# Reshaping a minibinder against a helix-turn-helix transcriptional regulator

The starting design is an 89-residue minibinder that rests mainly through its third and fourth helices on its target, a helix-turn-helix transcriptional regulator.

Target: MGQVVAALADPTRRRLLDTLAALGEATATRLAEDLPVSRQAIVKHLGVLDRAGLVSHRRAGRESRYTVRPEGLDATARWMRRLASEWDTRLAAVKRIAEAAEGRAGDGSGSGSGSGRNVKSRTQQGS

Starting design: SSSDEEDEEDYADFMNFFNFHSKKDLGRFFQKHVPFGPIPLDQMSLEELETLIDIMMWLYRMTGDKKLKFAAMKIRIAYQEKKAIKLAQ

Backbone model:
Amino acid sequence: MGQVVAALADPTRRRLLDTLAALGEATATRLAEDLPVSRQAIVKHLGVLDRAGLVSHRRAGRESRYTVRPEGLDATARWMRRLASEWDTRLAAVKRIAEAAEGRAGDGSGSGSGSGRNVKSRTQQGS
Amino acid sequence: SSSDEEDEEDYADFMNFFNFHSKKDLGRFFQKHVPFGPIPLDQMSLEELETLIDIMMWLYRMTGDKKLKFAAMKIRIAYQEKKAIKLAQ
């Protein structure tokens, strides 16, 4: 799985992103007030999310202030849709092959001369 | 159509975001991680499928992308099928 998927696999990091999105912008100290993890753990999680391109930060005073990068989430969402769509195409092809095999078995194995489904005058189909 | 254009833009964003420079690099990535081709759902563990469903549903909530909700539902079907096969073993 890619770096972004690995970053989002951790439910704590997803909850951190939820909290950050609700606040708009926050420091690690502020996020620690709303999450059941230490400030040090939050800094580590934000580092992972930053390297994955899911948050951005700016220095303002003593601590960095973080925001969610919507474009990173959107790119990940589009990629996940494409992955699922490609998988559907493969599953549909496998399903059609399995259904054709079951149809032949249901017709009586090896006796296809009588079968309407594969006899030329009865084949549904475009050949 | 606009769906095909969105798919091409998504592919380019994916390539840039993950720092792939060509389709050959992407092909090597999939070959290295999926010995029979692209990452197939039937080769993912129950835990990996659950995680993928969780990520897709979370992304749906964050972005409003309804296609992710539907994608997660389809992957849940694969999860249930794999779970049933595992229980039969």
């Amino acid at each position: 799985m890619g770096q972004v998927v690995a970053a989002l696999a951790d439910p704590t990091r997803r909850r951190l992103l939820d909290t950050l999105a609700a606040l708009g912008e926050a420091t690690a100290t502020r996020l620690a007030e709303d999450l059941p993890v230490s400030r040090q753990a939050i800094v580590k999680h934000l580092g992972v999310l930053d390297r994955a391109g899911l948050v951005s930060h700016r220095r303002a005073g003593r601590e960095s202030r973080y925001t969610v990068r919507p474009e990173g989430l959107d790119a990940t969402a589009r990629w996940m849709r494409r992955l699922a769509s490609e998988w559907d195409t493969r599953l549909a092809a496998v399903k059609r092959i399995a259904e054709a095999a079951e149809g032949r078995a249901g017709d009586g194995s090896g006796s296809g001369s009588g079968s309407g489904r594969n006899v030329k005058s009865r084949t549904q189909q475009g050949s | 159509s606009s769906s095909d254009e969105e798919d091409e833009e998504d592919y380019a964003d994916f390539m840039n975001f993950f720092n792939f420079h060509s389709k050959k690099d992407l092909g090597r990535f999939f070959q290295k991680h999926v010995p029979f081709g692209p990452i197939p759902l039937d080769q993912m563990s129950l835990e990996e499928l659950e995680t993928l469903i969780d990520i897709m549903m979370w992304l749906y909530r964050m972005t409003g992308d309804k296609k992710l909700k539907f994608a997660a539902m389809k992957i849940r079907i694969a999860y249930q099928e794999k779970k049933a096969i595992k229980l039969a073993q």

On binder helix 3, W58 nestles among target L8, R14, L17, D18 and L73, while L52, I55 and M56 gather around target M80. Binder L68 meets that methionine from helix 4, and loop residue L41 leans on target W87.

All structures and binding outcomes here are computed, not measured. Each variant is compared with the template, the best design up to that point.

## D13S and W58E

Would this variant bind less well than the starting design? Yes, it is predicted to. Binder W58 supplies broad packing and a hydrogen bond to target D18, whereas D13 has no stable contact. Glutamate removes the ring and could repel target D18, making it the likelier culprit, but the variant has no reliable pose to confirm this.

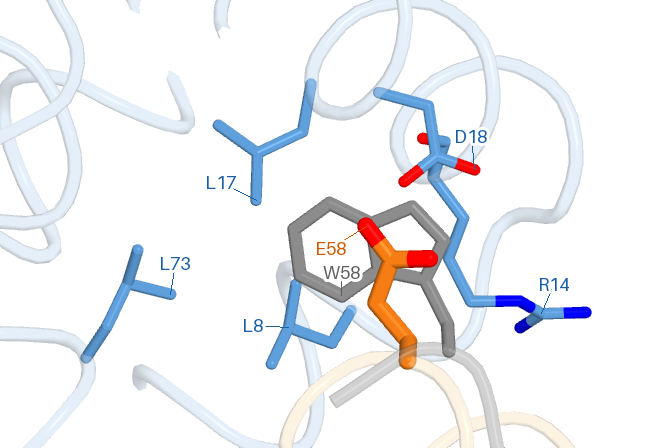
W58E beside target L8, R14, L17, D18 and L73, with the old side chain gray, the new one orange and target residues blue. Throughout, dashed lines are the polar contacts of just the one model drawn; the text goes by what most predictions agree on, which may be fewer bonds.

## L68A

What is the expected effect of L68A? Weaker predicted binding. The binder's leucine reaches target A77, M80 and R81, and alanine is probably too short to fill that space. The variant cannot be placed on the target with confidence.

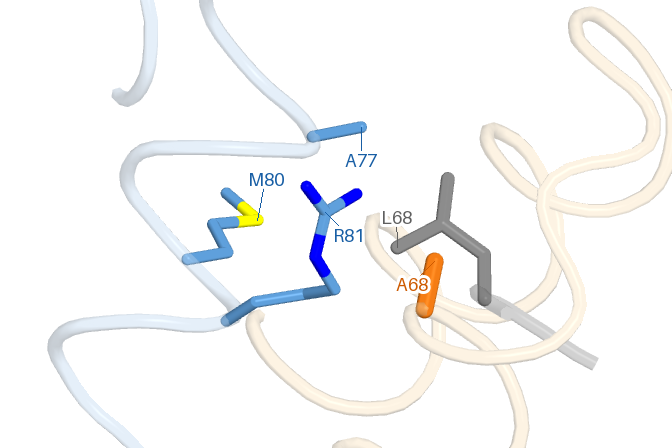
L68A with target A77, M80 and R81.

## L52V and W58D

Is binding up, down or flat after L52V and W58D? Down, in the prediction, with no dependable pose. Valine shortens a side chain touching target M80, and another acid replaces the binder's tryptophan near target D18. Either could be responsible.

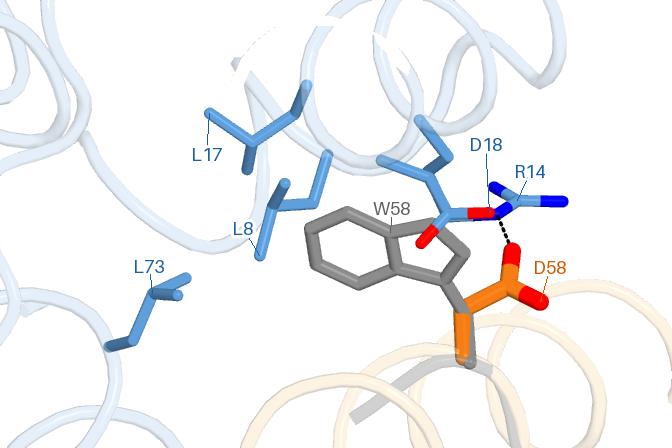
W58D with target L8, R14, L17, D18 and L73.

## F20K and A78I

Should F20K with A78I be avoided? No, the pair boosts predicted binding and becomes the template. Neither position, on binder helices 1 and 4 respectively, touches the target consistently before or after. The binder shifts and its D65 stops packing against target R81, but the contacts do not explain the gain.

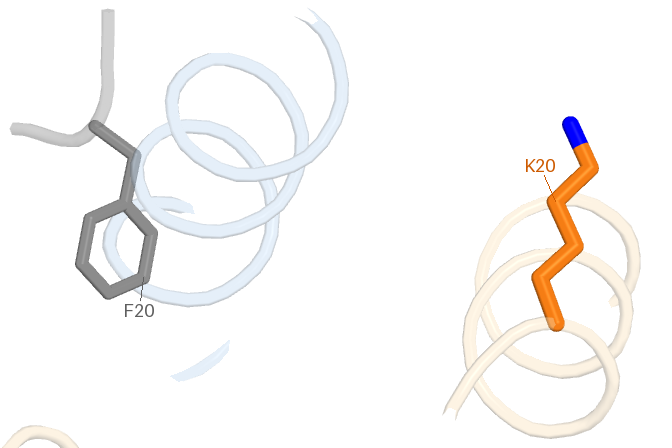
F20K, with the old binder laid onto the new pose and no target residue near enough to draw.

## D13F

Would D13F bind less well than the template? No, it should bind about as well by prediction, and the template stays. The binder's aspartate only grazes target K95, while phenylalanine lies against target K95, A98 and E99. As the pose shifts, binder F14 and F17 lose contacts with target L91 and K95 respectively, perhaps offsetting the new packing.

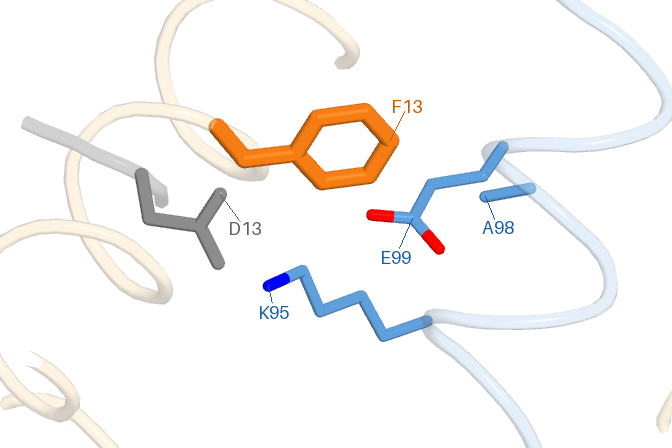
D13F with target K95, A98 and E99.

## P35Q and I75Q

What should P35Q and I75Q do to binding? Essentially nothing is expected to change. The binder loop gives up its proline contact with target R90, while Q75 on helix 4 gains one with target W87. These may cancel out, and neither substitution is kept.

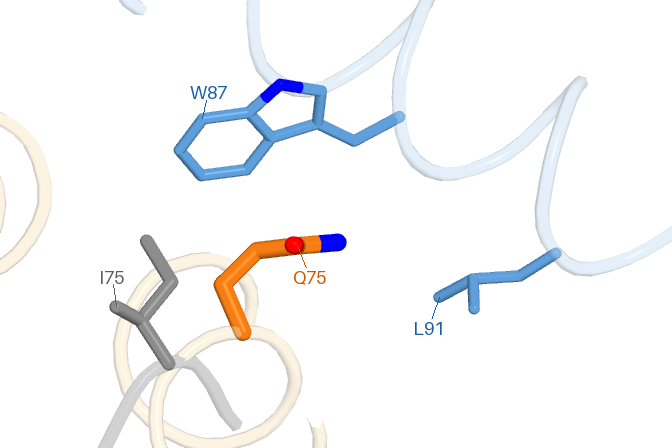
I75Q with target W87 and L91.

## I55V and K67F

Does binding rise, fall or hold with I55V and K67F? It is predicted to fall. Binder I55 touches target L8, A9 and M80, but valine retains only L8, and binder L52 also loses M80. Binder F67 keeps lysine's contact with target R81 and adds S85. Thinner hydrophobic packing is a plausible cause, though neither substitution is tested alone.

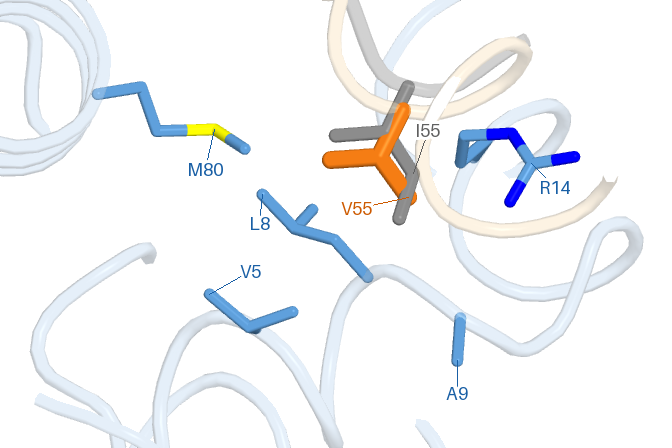
I55V with target V5, L8, A9, R14 and M80.

## D13G and L52V

Is this pair one to avoid? Yes, computed binding drops. Binder V52 no longer reaches target M80, and G13 loses a faint contact with target K95. Glycine may also loosen helix 1, so the blame could be shared.

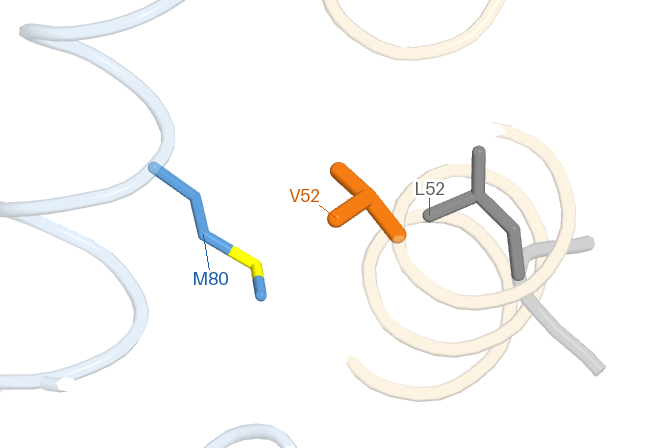
L52V with target M80.

## D13P and L52V

Would D13P with L52V bind less well than the template? Yes, according to the prediction. Binder V52 merely brushes target M80 and L83, and P13, which could distort helix 1, makes no lasting contact. All three L52V variants fare worse, suggesting that leucine's reach matters, although each carries another suspect substitution.

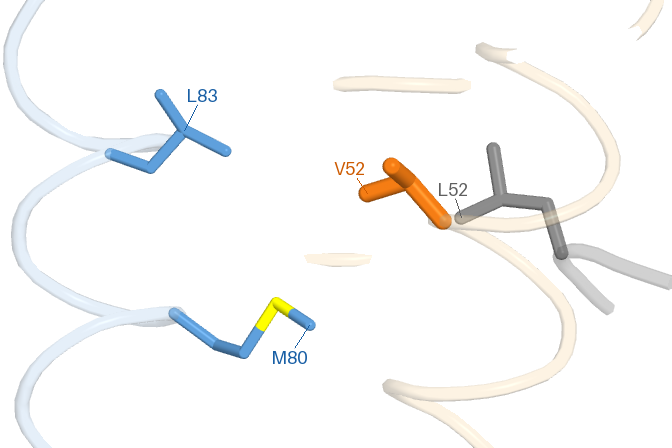
L52V with target M80 and L83.

## F36Y and L41V

What is expected from F36Y and L41V? Diminished binding is predicted. Binder position 36 has no regular target partner with either ring, while shortening L41 leaves only a glancing contact with target W87. That loss may be the cause, despite new packing from binder I39 against target W87 and R90.

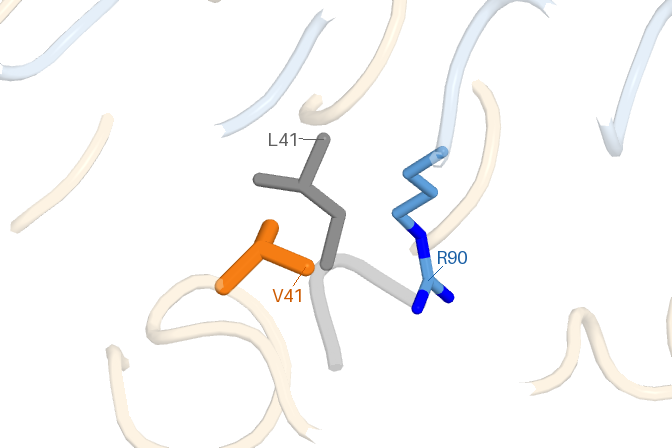
L41V with target R90, the old binder laid onto the new pose.

## L59R and L68M

Up, down or flat after L59R and L68M? Predicted binding is flat, so the template stands. Binder position 59 trades packing against target T76 and M80 for contact with L73 and a salt bridge to D74. Binder M68 preserves leucine's contacts with target A77, M80 and R81, which fits a need for more hydrophobic bulk than alanine offers.

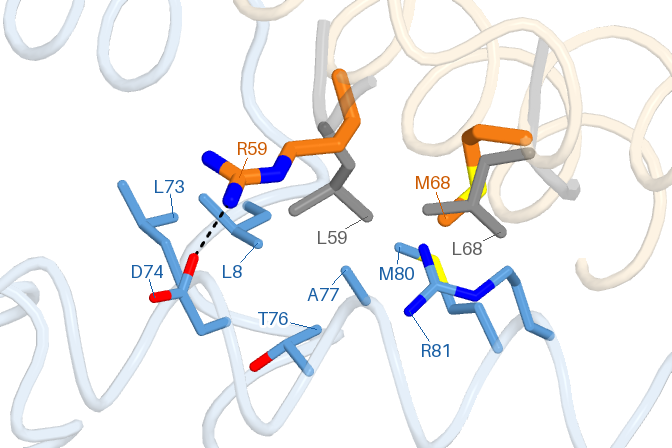
L59R and L68M with target L73, D74, T76, A77, M80 and R81.

## A71I and I75V

Should A71I with I75V be avoided? Yes, modelled binding weakens. On binder helix 4, I71 presses against target R81 and A84, where alanine only skimmed A84, and V75 picks up target W87. However, the pose moves, separating binder F17 from target K95 and binder F29 from target V94. Extra bulk here may cost packing elsewhere.

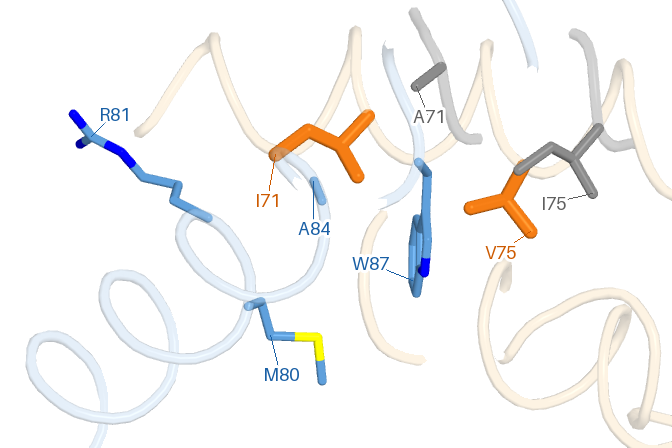
A71I and I75V with target M80, R81, A84 and W87, the old binder laid onto the new pose.

## D13F and E81I

Would this variant bind less well than the template? No, it is predicted to bind far better, and it becomes the new template. Binder F13 again covers target K95, A98 and E99, while I81 lightly touches target W87 and L91, where glutamate had no stable contact. In the shifted pose, binder D10 leaves the like-charged target D88 and forms a salt bridge with target K95.

D13F alone makes that same bridge yet is neutral, so E81I appears to matter, by itself or together with F13. Replacing a charge beside a hydrophobic patch may help, though such light contacts hardly explain the size of the gain.

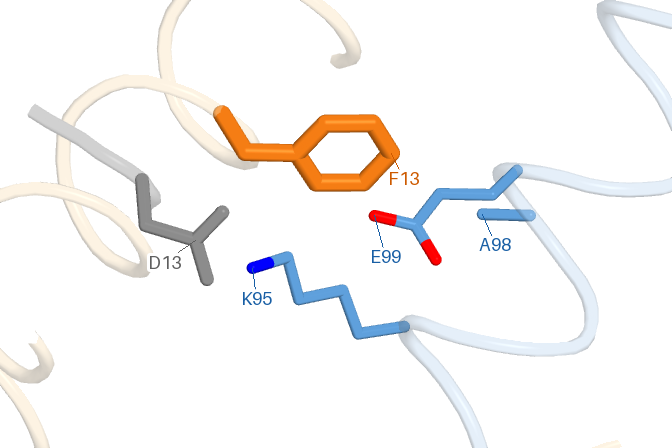
D13F with target K95, A98 and E99.

## F13D and K67E

How are F13D and K67E expected to affect binding? They are predicted to reduce it. Restoring aspartate removes the ring's packing against target K95, A98 and E99, and binder H21 loses its hydrogen bond to target E102. Binder position 67 still touches target R81, so the missing ring seems the likelier cause.

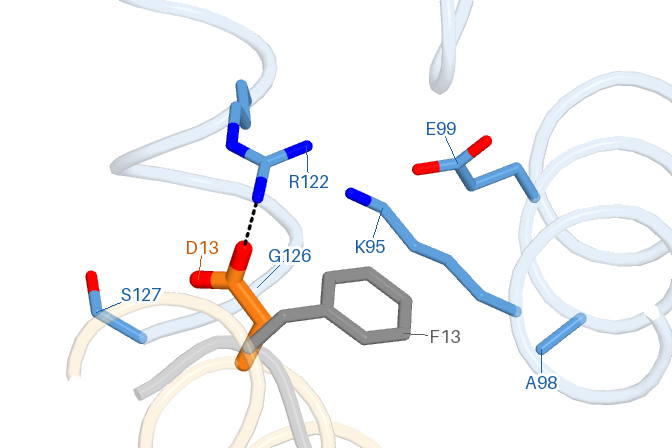
F13D with target K95, A98, E99, R122, G126 and S127.

## I39G

Does I39G send binding up, down or nowhere? Up, by prediction, and the substitution joins the template. The binder loop loses its contact with target E86, but its P40 now meets target L83 and its D42 meets target W87. Glycine's small size and flexibility may let these neighbors settle against the target.

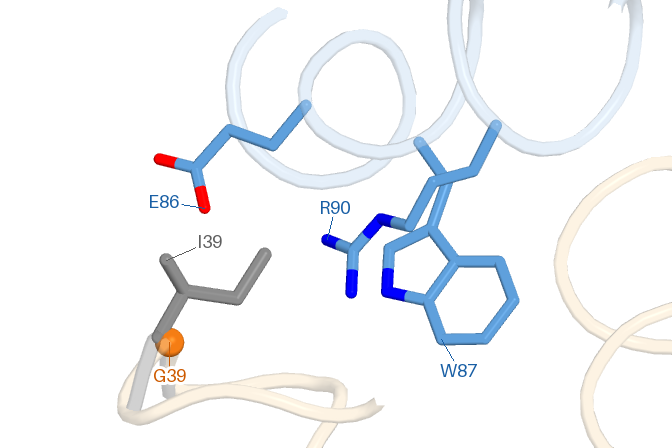
I39G with target E86, W87 and R90.

## E48L and I75V

Should E48L with I75V be avoided? Not necessarily: the pair is predicted to be neutral, though it is not carried forward. Binder position 48 has no consistent contact either way, and V75 touches target A84 more lightly than isoleucine does. This tolerance hints that A71I drove the earlier loss, although the template has since changed.

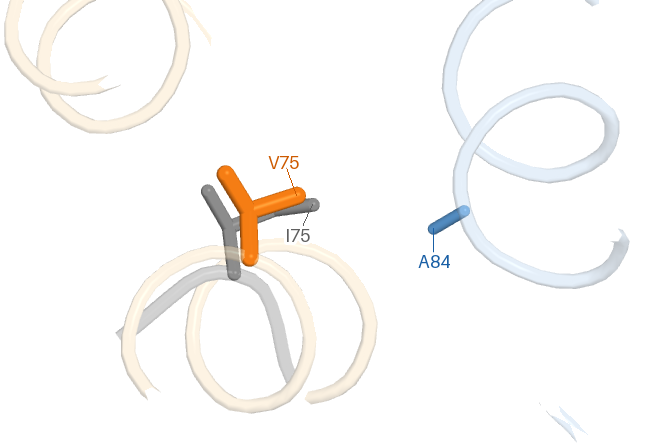
I75V with target A84.

## H21N and I78W

Would H21N with I78W bind less well? Yes, weaker binding is predicted. Binder N21 loses histidine's hydrogen bond to target E102. Binder W78 still meets target W87, but binder V34 and F36 lose their hold on that residue. The missing bond, crowding by the larger ring, or both could be responsible.

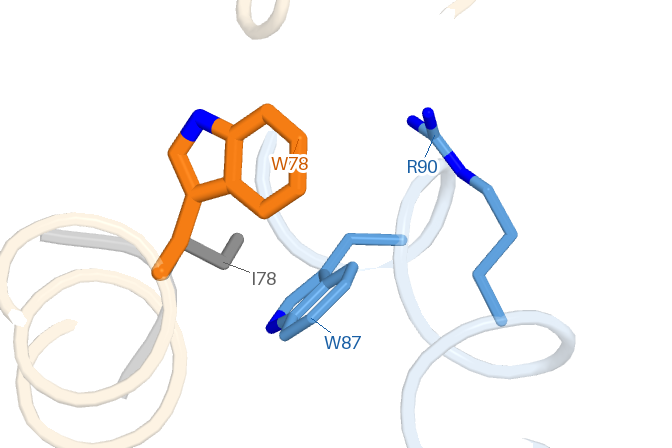
I78W with target W87 and R90.

## T51N

What is the expected effect of T51N? Little or none on predicted binding, and the template stays. Asparagine drops the binder threonine's contact with target A9, suggesting that this contact contributes little.

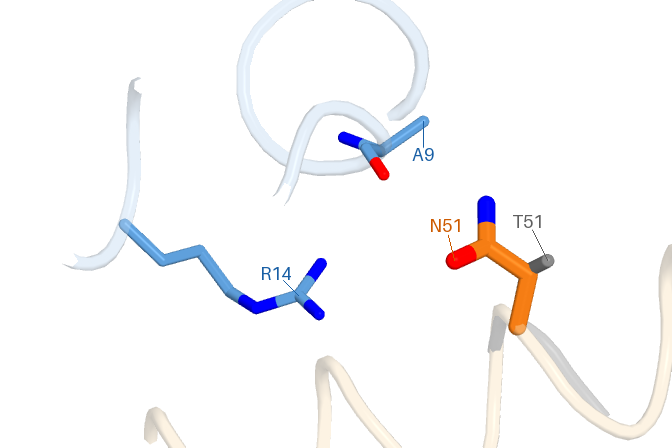
T51N with target A9 and R14.

## The design with D13F, F20K, I39G, A78I and E81I

The best design overall carries these five substitutions. It has a confidently modelled interface and is predicted to bind far better than the start.

Final design: SSSDEEDEEDYAFFMNFFNKHSKKDLGRFFQKHVPFGPGPLDQMSLEELETLIDIMMWLYRMTGDKKLKFAAMKIRIIYQIKKAIKLAQ

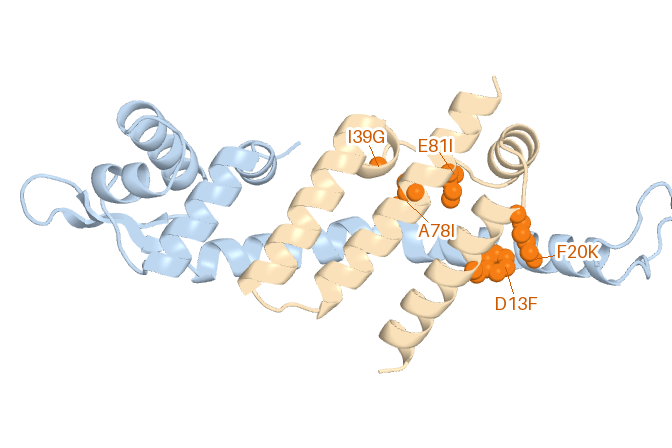
The final complex, with the target pale blue, the binder pale orange and side chains that differ from the start as orange spheres.

## What this target wants from a binder

The predictions favor a hydrophobic center. Binder W58 fills the site around target L8, L17 and L73 and hydrogen bonds to target D18. Binder L52 and I55 cover target M80, while leucine or methionine at binder position 68 reaches target A77 and R81.

Farther along the target, they favor binder L41 and I78 against target W87, glycine at binder position 39, and F13 against target K95, A98 and E99 in combination with I81. Polar contacts border this packing: binder D10 pairs with target K95, binder K20 and H21 with target E102, and binder D42 with target R90.

They argue against alanine at binder position 68. With less certainty, because the substitutions come in pairs, they also disfavor acids at 58, valine at 41, 52 or 55, and extra bulk at 71 or 78.